Substitution analysis of a minibinder against a DUF2564 family protein

The starting design is a helical minibinder of 94 residues, modelled with its second and third helices lying against a DUF2564 family protein. The target sequence used here may represent one domain of that protein.

Target sequence: MATYSQEFDMSDHTLAISQLTIAAQNAEHNAPIIEAQGDLAQAELDRRVAAECHSAIDVLEHQEQQQ

Starting design: GPALRAEAKRLLAEARRLKKKLERILAEPEISEEDAEEADALEEELEEVSDALTELIIAMNAAGSPKEERKQLARTITQIDLLINQMQVARAIQ

The two are predicted to dock like this:
């Protein structure tokens, strides 16, 4: 009877959130370096990527809280 | 259960050991050719650990392990991949 309580959590976003966090923080780390090298367009792109990743993380974390 | 937790402890300890070595190289004001070669080897080992942690999280999820235990492993994966990027960038601007 207790064995059916051990089920794979298909709504789990742990790995997805990890990957989005990596992408966001790498972009945030790189942007000021790229900007200092004079590539303002790439630095802006990196900052936009980070913002989109953080927005996605917020959505996924909110979904987990409602479960 | 206990087998998955033992594997997690082993991988976390290995990650901690390898990360410290790579962090010491990253902290150098100028990375020598010898240390760059060591960094390459450390990054390969850390990628293997990161892959193993990913597989373990999947196995732990299937086994019904507590989410906080899986999140601890995921935080370690995050730290590994962030550190590898920082090293790659530091070498590129040197």
């Amino acid at each position: 009877m207790a064995t059916y309580s051990q089920e794979f959590d298909m709504s789990d976003h742990t790995l997805a959130i990890s990957q989005l966090t990596i992408a966001a923080q790498n972009a945030e780390h790189n942007a000021p370096i790229i900007e200092a090298q004079g590539d303002l367009a790439q630095a802006e792109l990196d900052r936009r990527v980070a913002a989109e990743c953080h927005s996605a993380i917020d959505v996924l974390e909110h979904q987990e809280q409602q479960q | 259960g206990p087998a998955l937790r033992a594997e997690a402890k082993r991988l976390l300890a290995e990650a901690r050991r390898l990360k410290k070595k790579l962090e010491r190289i990253l902290a150098e004001p100028e990375i020598s050719e010898e240390d760059a070669e060591e960094a390459d080897a450390l990054e390969e080992e850390l990628e293997e650990v990161s892959d193993a942690l990913t597989e373990l999280i999947i196995a732990m999820n299937a086994a019904g392990s507590p989410k906080e235990e899986r999140k601890q492993l995921a935080r370690t994966i995050t730290q590994i991949d962030l550190l590898i990027n920082q090293m790659q960038v530091a070498r590129a601007i040197q």

On binder helix 2, T54, I57 and I58 gather around target L15, while N61 reaches a loop at target F8 and D9. Helix 3 begins with salt bridges, from K67 to target D12 and E64 and from R70 to target D12. It then follows a target helix, with A74, T78, D81, L82, N85, Q86 and V89 covering the stretch from target S18 to target I33.

All structures and binding changes are computed, not measured, and each outcome reflects how a predictive model rates the interface. Each mutant is made from and compared with the best design so far, called the reference. Residues belong to the binder unless marked as the target's.

1. A62M, L82I and V89Y are combined. In the starting design, A62 grazes target E7 and F8, L82 rests against target I22 and Q25, and V89 meets target I33. Predicted affinity decreases, so the starting design remains the reference. M62 lies against target F8 and Y89 adds target N30, but I82 loses target I22. That loss or the bulk of tyrosine may outweigh the added contacts, although the effects cannot be separated.

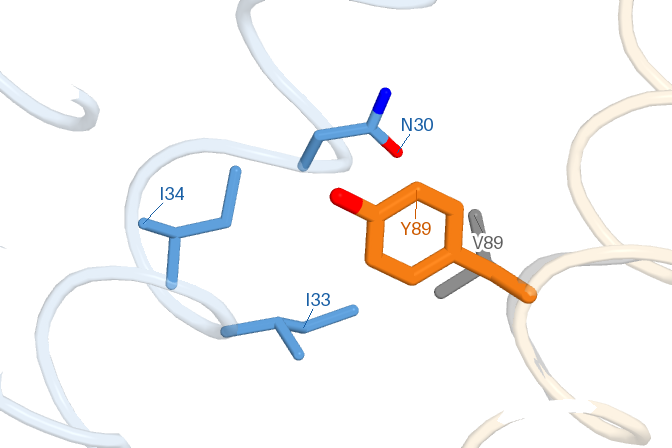
V89Y beside target N30, I33 and I34, with the old side chain in gray, the new one in orange and target residues in blue. Throughout, dashed lines are the polar contacts of just the one model drawn; the text follows the consensus of the predictions, so the two can differ.

2. K71R replaces a helix 3 lysine that only brushes target T14 and E64. Predicted affinity is essentially unchanged, and the substitution is not kept. R71 forms a salt bridge with target E64, while K67 loses its bridge to target D12. One ion pair plausibly offsets the other.

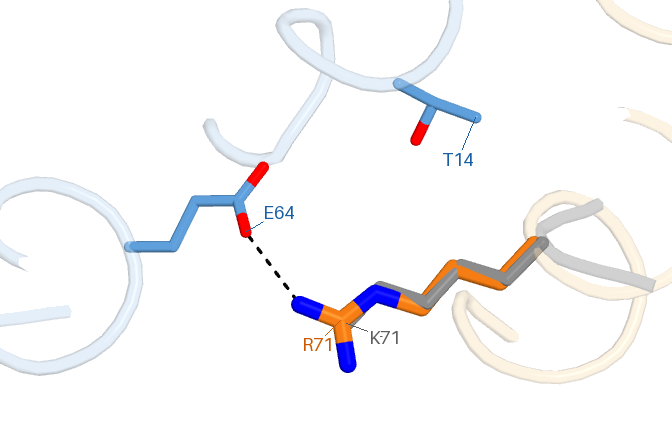
K71R with target T14 and E64.

3. I57T and I93V shorten two isoleucines, the first in contact with target L15 and the second just within reach of target I33 and Q37. The pair is predicted to improve binding, and this mutant becomes the reference. Both new residues keep the same partners, and T54 loses contact with target L15. These contacts do not explain the gain.

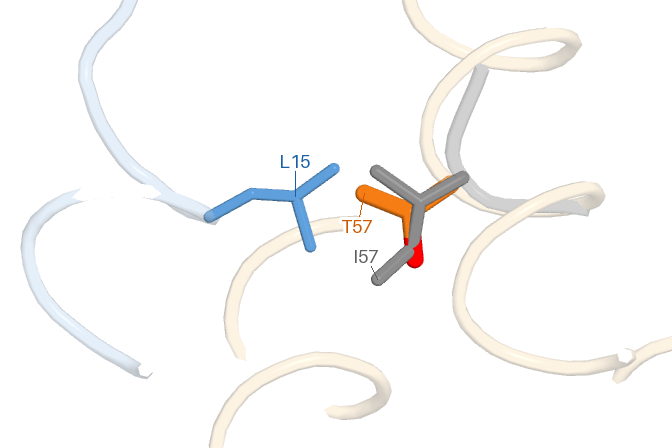
I57T next to target L15.

4. N61G, K71E and V89A alter residues that lie against target F8, skim target T14 and contact target I33, respectively. The combination is predicted to destabilize the complex greatly and is discarded. The binder adopts a different pose, in which none of the three new residues holds a steady contact. Trimming side chains at both ends of the interface may remove its anchors, and E71 may be repelled by target E64.

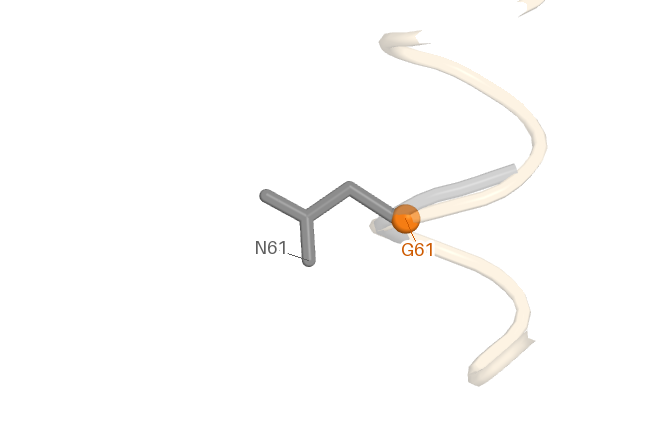
N61G, with the reference binder superposed on the mutant's pose and no target residue near enough to draw.

5. A63L enlarges a residue at the end of helix 2 that has no consistent contact with the target. Predicted affinity is far lower, and alanine is retained. The binder can no longer be placed with confidence. The contacts offer no explanation, though leucine might crowd the nearby target loop or disturb the binder's turn into helix 3.

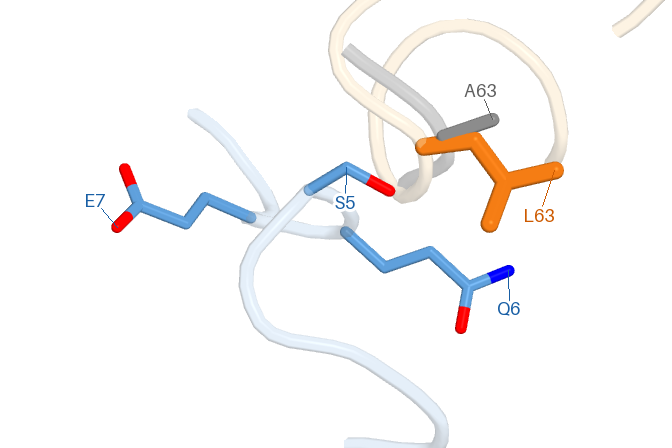
A63L superposed on the reference pose, near target S5, Q6 and E7.

6. A62F, K71R and L82Q are made together. In the reference, A62 shares a backbone-to-backbone hydrogen bond with target E7, K71 lightly touches target T14, and L82 sits against target I22 and Q25. The set is computed to be strongly unfavorable and is dropped. No reliable pose emerges. Because K71R alone is neutral in mutant 2, the likelier causes are the large ring at 62 or the loss of a hydrophobic side chain at 82.

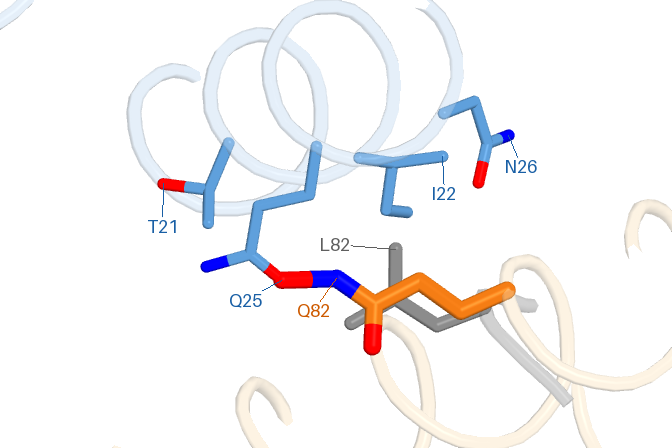
L82Q among target T21, I22, Q25 and N26.

7. L82D and N85L change neighbors on one face of helix 3, where L82 contacts target I22 and Q25 and N85 hydrogen bonds to target N26 and N30. Predicted affinity decreases sharply, and the reference stands. The binder's placement is too uncertain to assign contacts. Aspartate would put a charge beside the nonpolar target I22, and leucine cannot make the amide's hydrogen bonds, so either could be responsible.

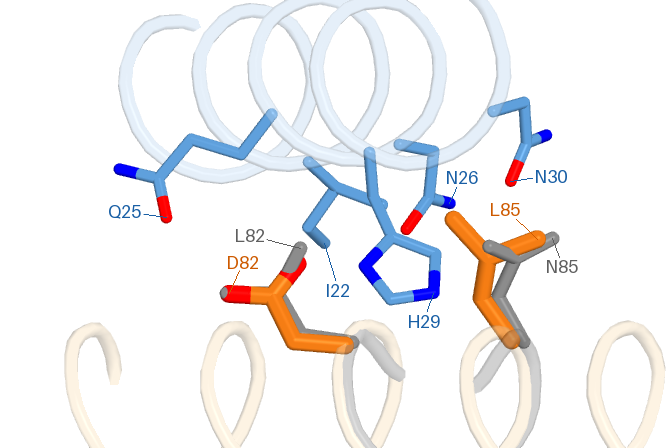
N85L and L82D superposed on the reference pose, with target I22, Q25, N26, H29 and N30.

8. This mutant carries N61Q, A63L and Q86E. N61 lies against target F8, A63 has no regular partner, and Q86 contacts target H29. The substitutions are predicted to impair binding severely, and none is kept. Again there is no dependable pose. A63L has a similar effect alone in mutant 5, so little can be inferred about the other two.

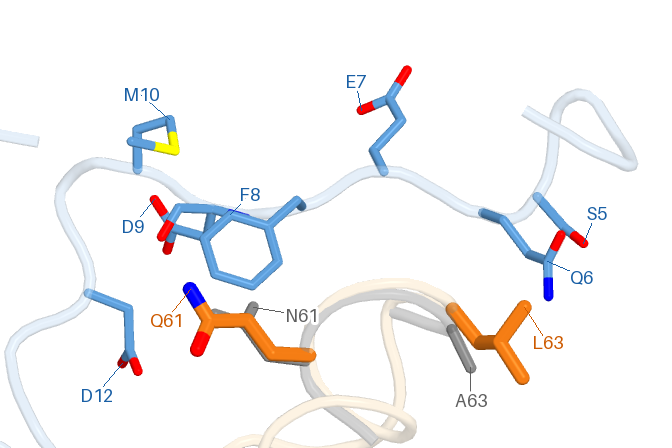
N61Q and A63L superposed on the reference pose, beside target residues S5 through M10 and target D12.

9. T78V replaces a threonine in the middle of helix 3 that hydrogen bonds to target S18 and contacts target T21 and I22. The substitution is predicted to stabilize the complex and is carried forward. V78 fits against all three residues, and T54 regains target L15, although the hydrogen bond from the A74 backbone to target S18 also disappears. Valine has the branched shape of threonine, with a methyl in place of the hydroxyl. The result suggests that nonpolar packing here is worth more than the hydrogen bonds, which must compete with bonds to water.

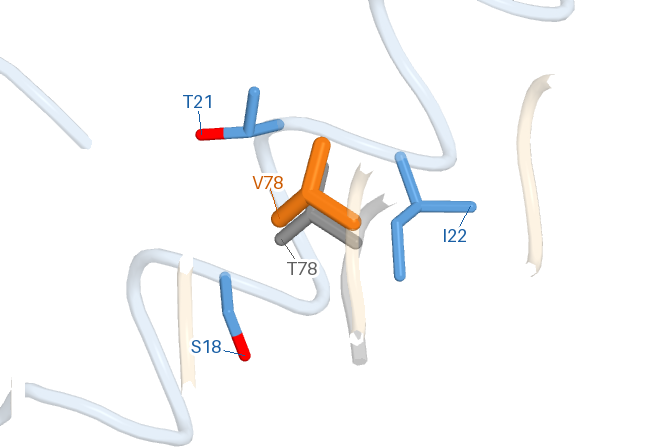
T78V with target S18, T21 and I22.

10. T57V and I77V introduce two valines. T57 contacts target L15, whereas I77 makes only glancing contact with target L15, Q19 and I22. The pair is computed to be about neutral and is not adopted. V57 keeps target L15, and V77 just reaches target I22. Unless the effects cancel, neither the hydroxyl at 57 nor the extra carbon at 77 seems to matter much.

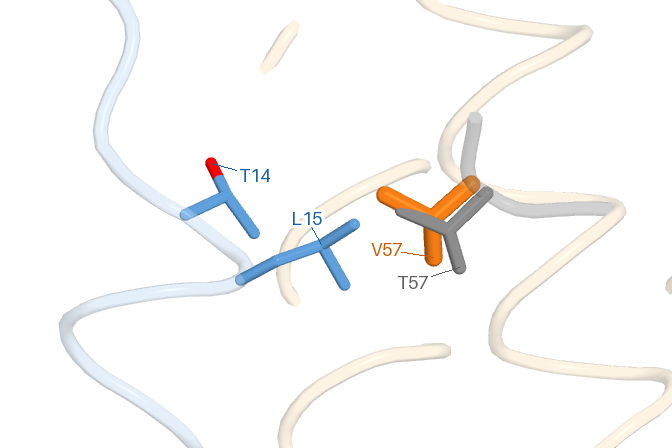
T57V beside target T14 and L15.

11. T57I, D81H and L82F are combined. In the reference, T57 meets target L15, D81 meets target I22, and L82 spans target I22 and Q25. Predicted affinity increases, and all three enter the reference. I57 and H81 keep their predecessors' partners, while F82 lies against target Q25 and H29, and N85 loses its hydrogen bond to target N26. An aromatic ring may suit the target histidine, and removing a carboxylate beside target I22 may lower the cost of shedding water. No single substitution can be credited.

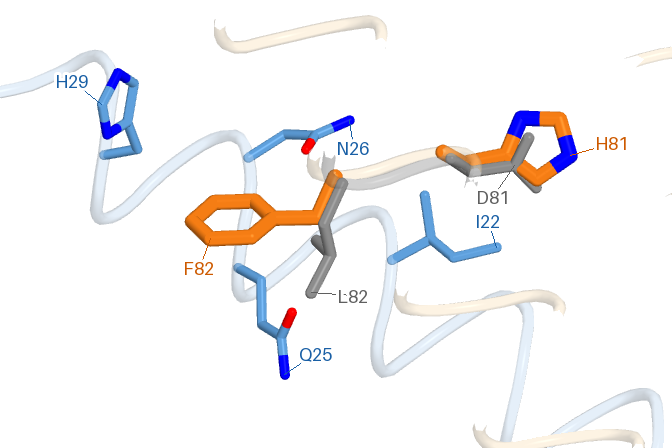
L82F and D81H with target I22, Q25, N26 and H29.

12. K67M removes the charge from a lysine that forms a salt bridge with target E64. Predicted affinity stays about level, and the reference is unchanged. M67 only grazes target D12, E64 and Q67, but K71 now pairs with target E64. The second lysine probably compensates for the first.

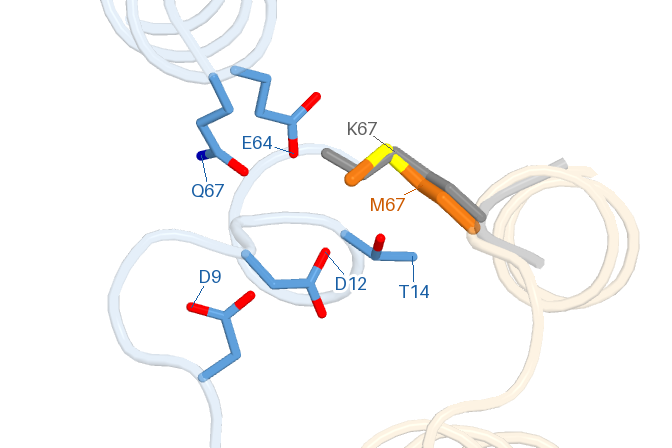
K67M near target D9, D12, T14, E64 and Q67.

13. K71R, F82R and V93L are made together. F82 rests against target Q25 and H29, whereas K71 only skims target T14 and E64, as V93 does target I33 and Q37. The mutant is computed to be unfavorable and is set aside. R71 gains a salt bridge to target E64 as K67 loses its own, and L93 settles against target I33. R82 makes only faint contact with target Q25 and N26. Since K71R alone is neutral, loss of the aromatic packing is the most plausible cause.

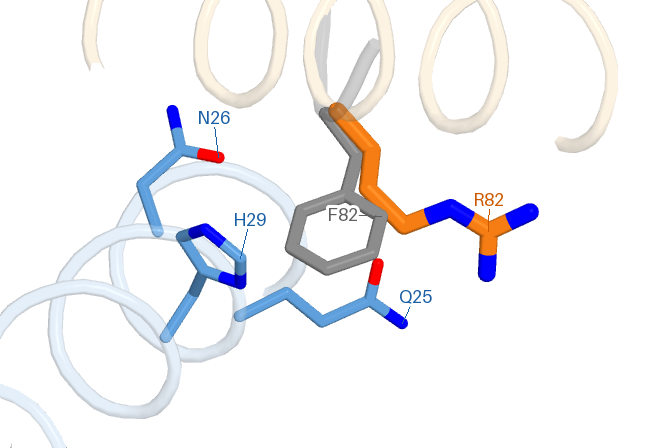
F82R with target Q25, N26 and H29.

14. N85G and V89F alter the later turns of helix 3, where N85 contacts target N26 and hydrogen bonds to target N30, and V89 meets target I33. Predicted affinity is much lower, and neither is retained. G85 scarcely reaches target N26, while F89 spreads over target N30, I33 and I34. Elsewhere, F82 adds target N26, and N61 hydrogen bonds to the backbone of target D9. These additions may fail to offset the missing amide and the tendency of glycine to weaken a helix, or the ring at 89 may itself fit poorly.

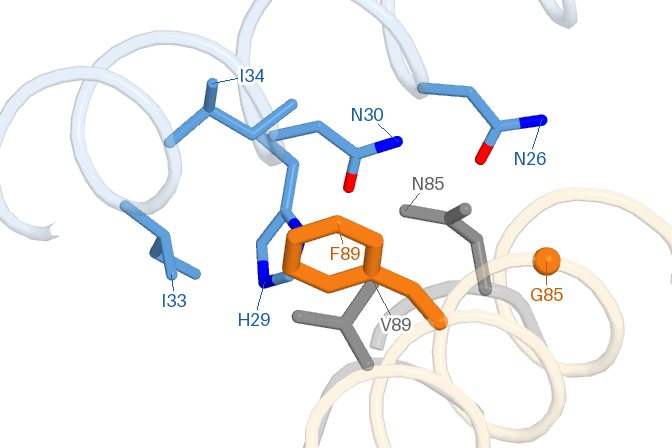
V89F and N85G with target N26, H29, N30, I33 and I34.

15. I58M puts a longer, unbranched side chain in place of an isoleucine that contacts target L15. Binding is predicted to be little affected, and isoleucine stays. M58 keeps target L15 and also reaches target Y4. The added contact may be balanced by the cost of ordering a more flexible side chain.

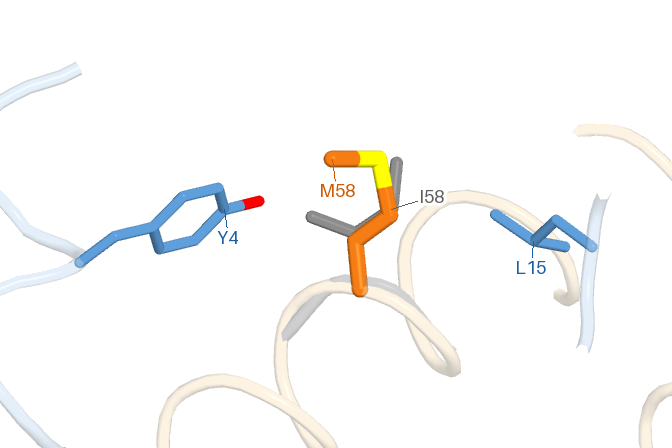
I58M with target Y4 and L15.

16. I57V, R70Y and F82Y change three separate patches. I57 contacts target L15, R70 forms a salt bridge with target D12, and F82 lies against target Q25 and H29. Together they are predicted to destabilize the complex severely, and the reference is kept. The pose shifts, leaving none of the new residues in steady contact with the target. Valine at 57 is tolerated in mutant 10, which points to the lost salt bridge or the added hydroxyl at 82.

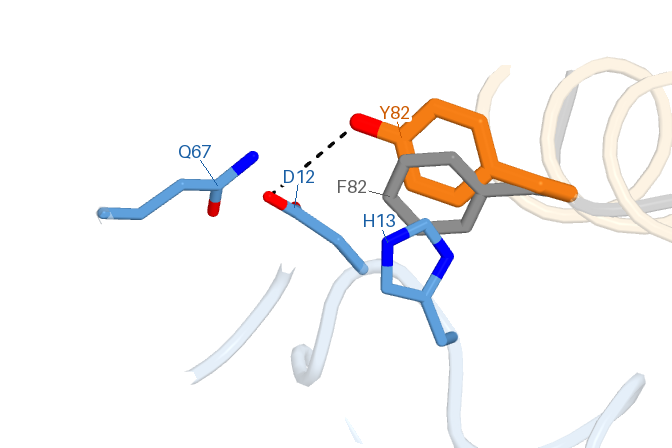
F82Y, with the reference binder superposed on the mutant's pose and target D12, H13 and Q67 drawn.

The best design overall is mutant 11. It differs from the start by T78V, D81H, L82F and I93V, position 57 having returned to isoleucine. Its interface is modelled with confidence, and its predicted affinity is far higher than that of the starting design.

Final design: GPALRAEAKRLLAEARRLKKKLERILAEPEISEEDAEEADALEEELEEVSDALTELIIAMNAAGSPKEERKQLARTIVQIHFLINQMQVARAVQ

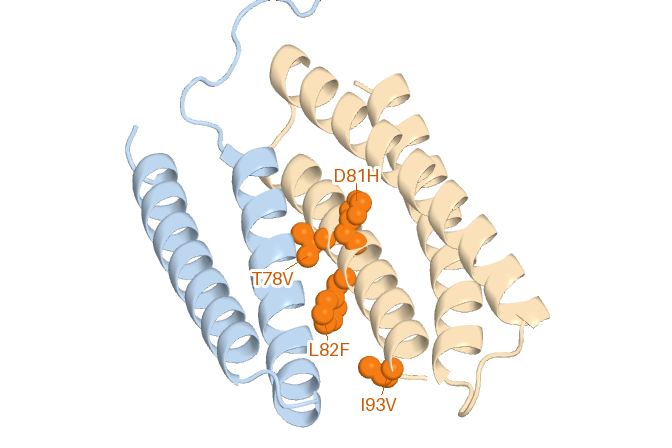
The whole final complex, with the target in pale blue, the binder in pale orange and side chains that differ from the start as orange spheres.

The predictions favor a binder that covers the target helix with largely nonpolar side chains and keeps a few polar contacts on either side. Valine at 78, against target S18, T21 and I22, is the one gain traced to a single substitution. Histidine at 81 beside target I22 and phenylalanine at 82 against target Q25 and H29 are favored as part of a group. T54, I57 and I58 surround target L15 in a more permissive patch, which accepts threonine or valine at 57 and methionine at 58.

At one end, the favored arrangement has N61 against the target loop, R70 paired with target D12, and a positive charge from either 67 or 71 facing target E64. At the other, it keeps the N85 amide at target N26 and N30, Q86 at target H29, and a compact valine at 89 against target I33.

The predictions argue most directly against leucine at 63. They also disfavor mutants with isoleucine, tyrosine, glutamine or a charged residue at 82, glycine at 61, tyrosine at 70, no amide at 85, or alanine or an aromatic ring at 89, although each of these is seen only alongside other substitutions. Additional contacts alone do not reliably raise predicted affinity for this target.